# A nanobody against a CopC domain-containing protein

The starting design is a 119-residue nanobody that sits against loops and strands of a CopC domain-containing protein from Commensalibacter, using all three CDR loops and part of its framework.

Target sequence: MSKKQNKLIFMACCTVLLLSTGTANAIGLKFSNPQPHQKIKAGNQEIHLIYDHEFDPFRSRLLLINQSGQPDLIPATTALNHREVKTSYPLKAGQYILQWHVWNWKGEESTGEIPFEAVNP

Starting nanobody: EVQLVESGGGLVQPGGSLTLSCAASGSSISGNPVAWYRQAPGKKRELVAGIFVDGSTYYMDSVKGRFTISRDNAKNSVYLQMNSLRAEDTAVYYCAAKQEGRRYPTYYWGQGTLVTVSS

Every structure and binding outcome here is a computer prediction, not a measurement. Numbering runs sequentially along each chain, with no antibody scheme, and residues belong to the binder unless marked as the target's.

Target Phe58 lies among the binder's Pro33, Ala35, Tyr37, Ala96, Lys98 and Tyr107. Nearby, CDR2 covers target Pro57, and framework Leu47 rests on target Asp56 and Trp105. CDR3 reaches across to a strand, where Arg102 forms a salt bridge with target Asp72. Each variant is made from the best design so far, called the template, and compared with it.

## CDR3 and the target's strands

Ala96Val, Glu100Val and Tyr107Val come together. Ala96 and Tyr107 lie against target Phe58, and Glu100 against target Pro75. Is this variant a gain or a loss for binding?

It is a predicted loss, and the template stays. The model cannot place the variant reliably, so its contacts are unknown. Branched valine might crowd position 96 or fall short at 107, but no swap can be blamed alone.

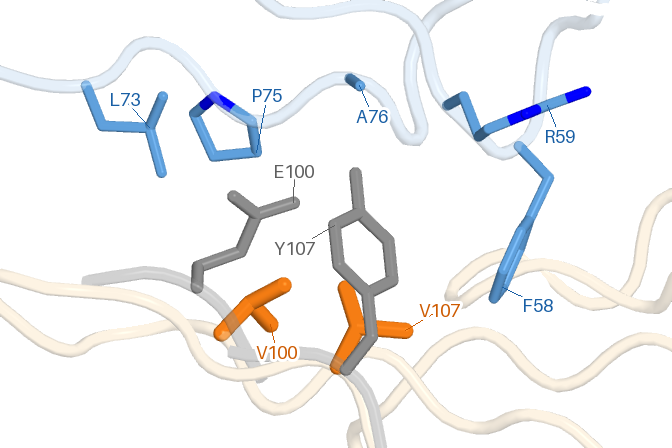
Glu100Val and Tyr107Val are laid onto the template's pose near target Phe58 and Pro75, with old side chains gray, new ones orange and target residues blue. The close-ups each come from a single predicted structure, whose polar contacts are dashed; the text goes by what most predictions agree on, which may be fewer bonds.

Pro105Ala replaces a CDR3 proline that leans on target Arg61. Is the effect on affinity positive, negative or null?

The computed effect is positive, and this variant becomes the template. Ala105 has no lasting contact with the target, and Arg103 loses its hydrogen bond to target Gln70, so the contacts do not explain the gain. Perhaps the loop settles more easily without proline's backbone constraint.

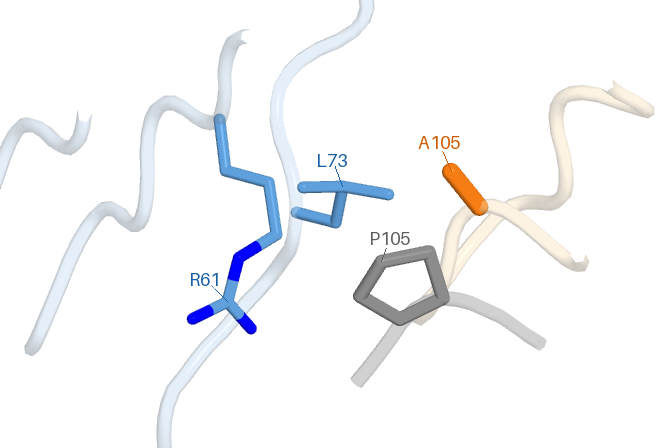
Pro105Ala is shown with target Arg61 and Leu73.

## Around target Phe58 and along CDR3

Pro33Tyr puts a large aromatic side chain in CDR1, where proline meets target Phe58. Does it sacrifice binding strength?

Yes, a great deal of predicted strength is sacrificed, and Pro33 stays. No dependable bound arrangement emerges. Tyrosine may be too large for the space, or the loop may need proline to hold its shape.

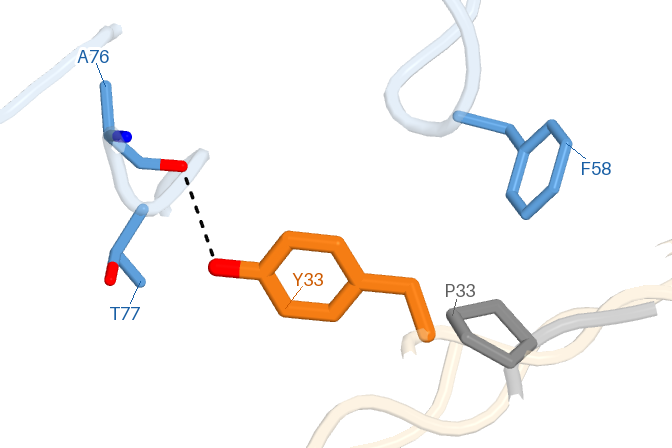
Pro33Tyr is shown with target Phe58, Ala76 and Thr77.

Val34Met and Ala35Ile enlarge neighboring CDR1 residues. Val34 only grazes target Phe58, while Ala35 sits against it. Is the variant worth synthesizing for tighter binding?

No, it is predicted to bind far worse and is set aside. Its position on the target is uncertain. Isoleucine plausibly takes up room that the target's ring needs, though methionine may contribute.

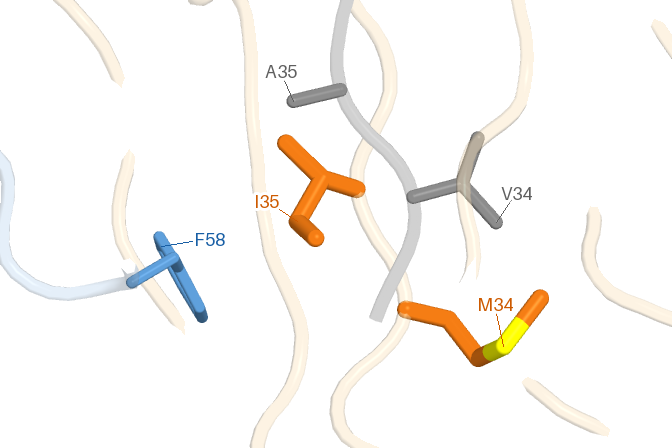
Ala35Ile and Val34Met are shown with target Phe58.

Suppose Ala97Gly were present, trimming a CDR3 residue that just brushes target Phe58. Would the nanobody become a poorer binder?

Yes, a poorer one in the prediction, so Ala97 remains. Gly97 makes no stable contact, and the binder shifts. Tyr37 and the Arg45 backbone engage target Arg59, and Lys44 reaches target Gly107, but Tyr37 and Ala96 leave target Phe58 and Tyr58 leaves target Pro57. Glycine's flexibility may loosen the base of CDR3.

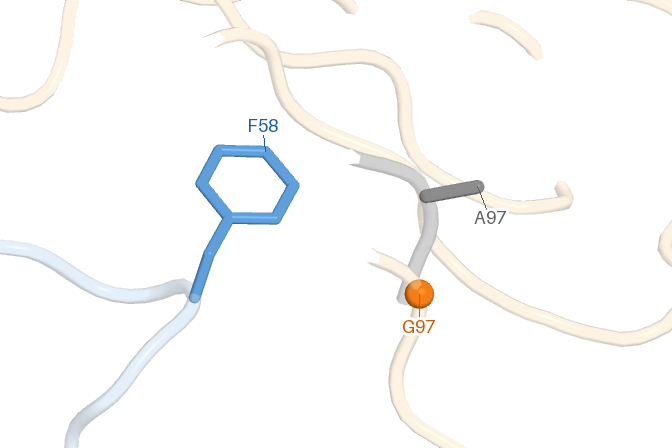
Ala97Gly is shown with target Phe58.

Arg103Asn shortens a CDR3 side chain that skims target Gln70, Pro71, Asp72 and Leu73. Would you call it a gain or a loss?

The model calls it a large loss, and the template is unchanged. It finds no convincing placement for the variant. Arginine's light contacts hardly explain so large an effect, but its long stem may offer nonpolar surface that short, polar asparagine lacks.

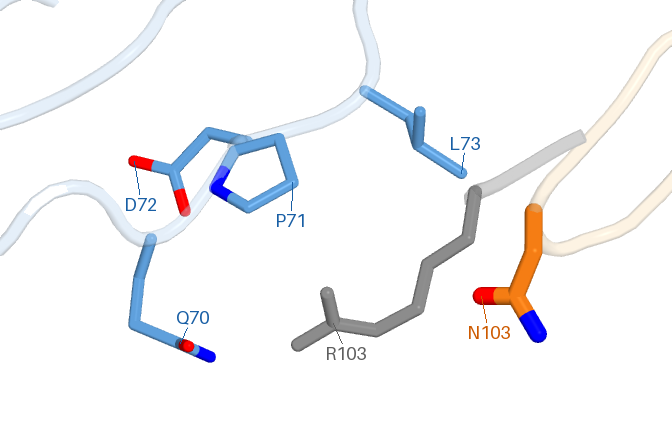
Arg103Asn is shown with target Gln70, Pro71, Asp72 and Leu73.

Val34Leu and Ala35Lys alter the valine at the edge of target Phe58 and the alanine against it. Is their effect on affinity positive, negative or null?

The predicted effect is strongly negative, and neither is kept. There is no trustworthy complex to inspect. Lysine would bring both length and charge to a snug nonpolar spot, which seems a likelier cause than the conservative leucine swap.

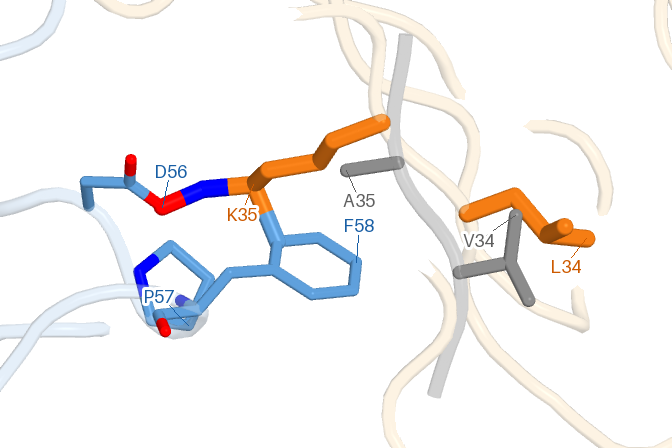
Ala35Lys and Val34Leu are shown with target Asp56, Pro57 and Phe58.

Ala35Phe, on its own, replaces the methyl group touching target Phe58 with an aromatic side chain. Does it cost binding strength?

Yes, modelled strength falls sharply, so Ala35 stays. The binder finds no well-defined position. Aromatic rings can stack, but they need room, and this isolated swap suggests that bulk at 35 is harmful even when it is hydrophobic.

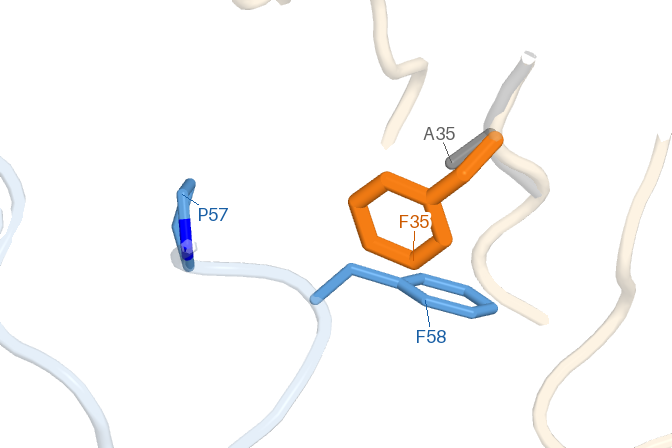
Ala35Phe is laid onto the template's pose beside target Pro57 and Phe58.

## The CDRs at the target's Pro57 and Phe58 loop

Phe52Ile and Tyr59Val change CDR2, where Phe52 rests on target Pro57 and His82, and Tyr59 lightly meets target Trp105. If tighter binding is the goal, is this variant worth making?

No, it is expected to bind worse, and the template stands. In a shifted pose, Ile52 only grazes target Pro57 and Thr78, and Val59 holds no contact. A backbone hydrogen bond forms between Arg102 and target Leu73, while that between Leu47 and target Trp105 disappears. A looser hold on this tryptophan may matter, but the swaps cannot be separated.

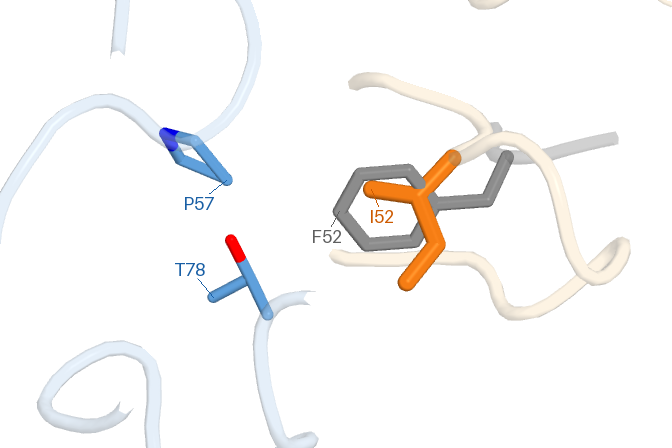
Phe52Ile is shown near target Pro57 and Thr78, with the old binder laid onto the new pose.

Suppose Ala35Tyr and Lys98Phe were present. Both old residues touch target Phe58, and Lys98 also hydrogen-bonds to its backbone. Would the result be a poorer binder?

Yes, a far poorer one by computation, and both swaps are dropped. The bound geometry is unresolved. Tyrosine probably overfills position 35, and phenylalanine's side chain cannot supply lysine's hydrogen bond.

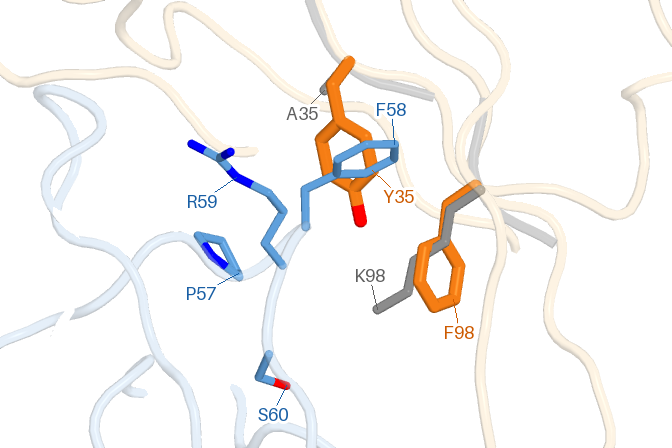
Lys98Phe and Ala35Tyr are laid onto the template's pose near target Pro57, Phe58, Arg59 and Ser60.

Val34Thr, Ala35Asp and Ala97Pro arrive together. Ala35 contacts target Phe58 closely, the other two only faintly. In your view, is this a gain or a loss?

It is a heavy predicted loss, and none is carried forward. The model settles on no reliable complex. Aspartate could bury a charge near target Asp56, and proline could distort the base of CDR3, but the individual effects are unknown.

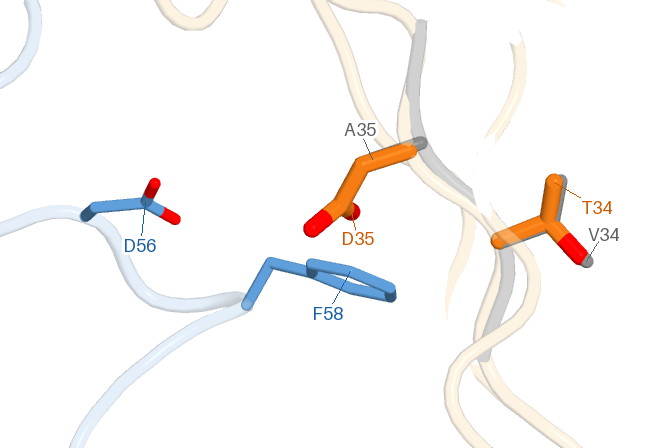
Ala35Asp and Val34Thr are laid onto the template's pose near target Asp56 and Phe58.

## The CDR2 and CDR3 flanks

Phe52Asp, Arg103Val and Tyr107Met span the interface. Phe52 lies on target Pro57 and His82, Arg103 skims the target from Gln70 to Leu73, and Tyr107 meets target Phe58. Is the net effect on affinity positive, negative or null?

It is positive in the model, and all three swaps enter the template. Asp52 has no persistent contact, Val103 brushes target Leu73, and Met107 stays against target Phe58. The binder shifts, bringing Tyr37 onto target Arg59 and Lys44 onto target Gly107 and Glu108. Tyr37 and Ala96 part from target Phe58, and Tyr58 from target Pro57. Ala97Gly produces a similar shift with the opposite outcome, so the movement alone does not explain the gain, and no single swap earns the credit.

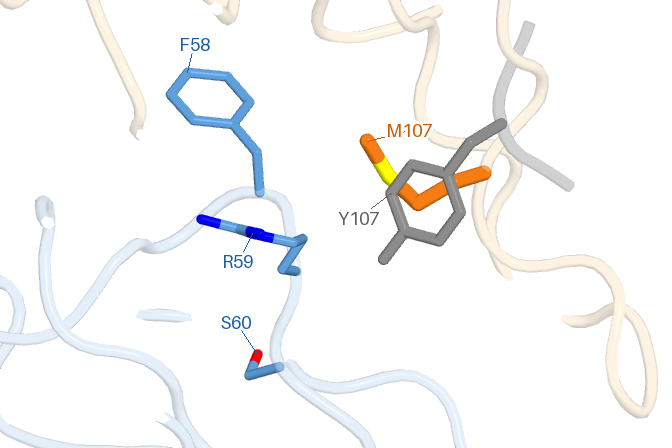
Tyr107Met is shown with target Phe58, Arg59 and Ser60.

Val103Phe enlarges the valine that only just reaches target Leu73. Does it sacrifice binding strength?

No, predicted strength improves, and Phe103 joins the template. Its ring lies against target Pro71. Aromatic rings pair well with proline, and the longer side chain probably reaches nonpolar surface that valine cannot.

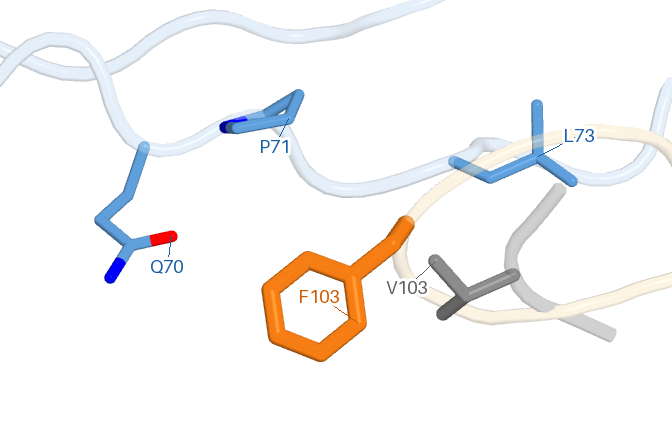
Val103Phe is shown with target Gln70, Pro71 and Leu73.

Consider Tyr58His, Lys98His and Phe103Glu. The binder's Tyr58 touches target Phe58 and His82. Lys98 lies along target Phe58 and hydrogen-bonds to the target backbone there and at Ser60, while Phe103 covers target Pro71. Is this variant worth synthesizing for a tighter hold?

No, its computed binding is worse, so the template stays. His58 keeps its predecessor's partners and adds target Trp105. His98 retains the interactions with target Phe58 but lacks the bond to target Ser60, and Glu103 makes no consistent contact. Losing nonpolar surface at 103 would fit the other swaps there, although the histidines may share the blame.

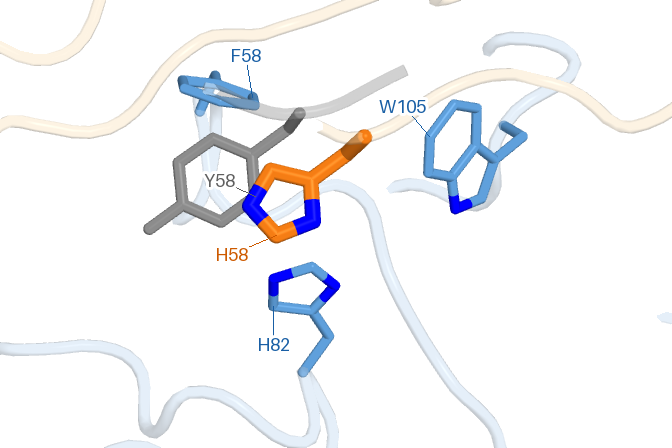
Tyr58His is shown with target Phe58, His82 and Trp105.

Suppose Glu100Leu were present, replacing a glutamate in glancing contact with target Leu73 and Pro75. Would the nanobody bind more poorly?

Yes, it is predicted to, and Glu100 remains. Despite its nonpolar neighbors, Leu100 finds no steady partner on the target. The contacts explain little, but a partly exposed loop position may suit glutamate better, which also fits the earlier variant with valine here.

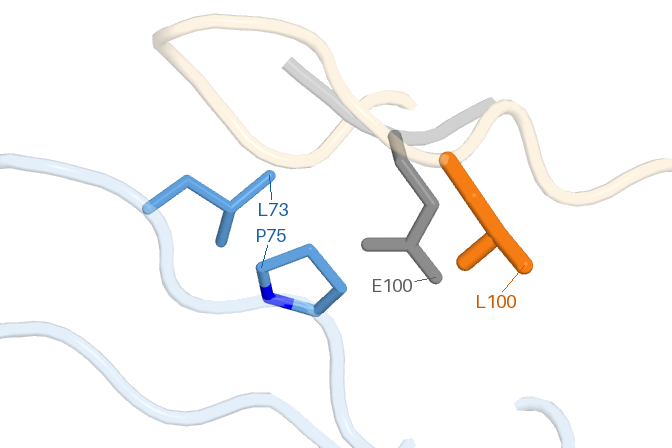
Glu100Leu is shown with target Leu73 and Pro75.

Gln99Glu changes a residue with no regular target contact, and Met107Phe one that rests on target Phe58 and Arg59. Would you judge the pair a gain or a loss?

It is a predicted gain, and both swaps are kept. Glu99 still makes no firm contact, while Phe107 keeps methionine's partners. Tyr37 returns to target Phe58 and hydrogen-bonds to target Arg59, and Tyr58 regains target Pro57. Meanwhile, Leu47 and Tyr58 leave target Phe58, and Lys98 loses its bond to target Ser60. A flat, rigid ring may suit the target's phenylalanine and arginine, though the added charge at 99 could also help.

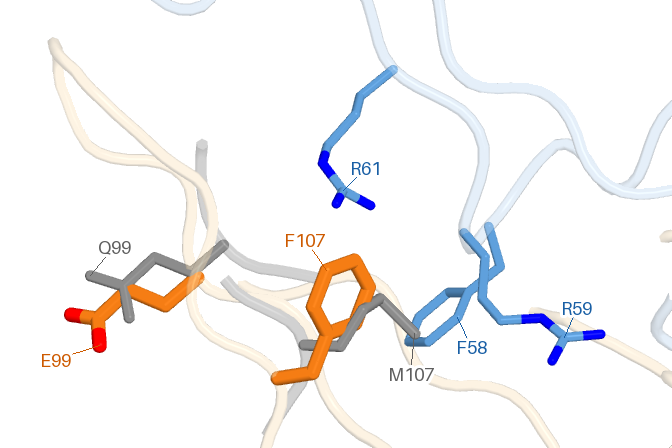
Met107Phe and Gln99Glu are shown with target Phe58, Arg59 and Arg61.

## The whole interface

The best design overall carries Phe52Asp, Gln99Glu, Arg103Phe, Pro105Ala and Tyr107Phe relative to the start. It is predicted to bind far better than the starting nanobody, with moderate confidence in the modelled interface.

Its sequence: EVQLVESGGGLVQPGGSLTLSCAASGSSISGNPVAWYRQAPGKKRELVAGIDVDGSTYYMDSVKGRFTISRDNAKNSVYLQMNSLRAEDTAVYYCAAKEEGRFYATFYWGQGTLVTVSS

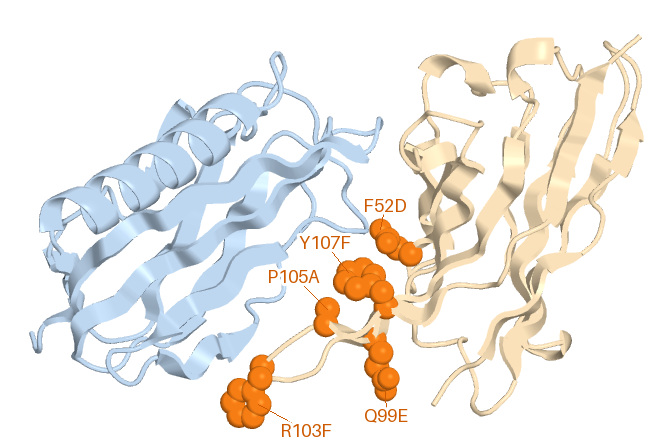
The whole complex is shown with the target pale blue, the binder pale orange, and side chains that differ from the start as orange spheres.

The predictions favor a binder that surrounds target Phe58 while leaving it room. That means proline at 33, small alanines at 35 and 96, Lys98 bonding to the target backbone, and a sizeable nonpolar residue at 107, phenylalanine in the best design. Along the target's strand from Gln70 to Leu73, they favor phenylalanine at 103, which ends up against target Gln70, with glutamate at 100 and alanine rather than proline at 105.

Other modelled contacts come from residues that no variant changes. Tyr37 hydrogen-bonds to target Asp56 and Arg59, Leu47 and Met60 lie on target Trp105, and Arg102 pairs with target Asp72. In CDR2, Tyr58 covers target Pro57, His82 and Trp105, whereas the ring at 52 appears dispensable, at least alongside the accompanying swaps.

The predictions disfavor glycine at 97, leucine at 100, and short polar or acidic residues at 103. They weigh heavily against tyrosine at 33, and most consistently against added bulk or charge at 35, beside target Phe58.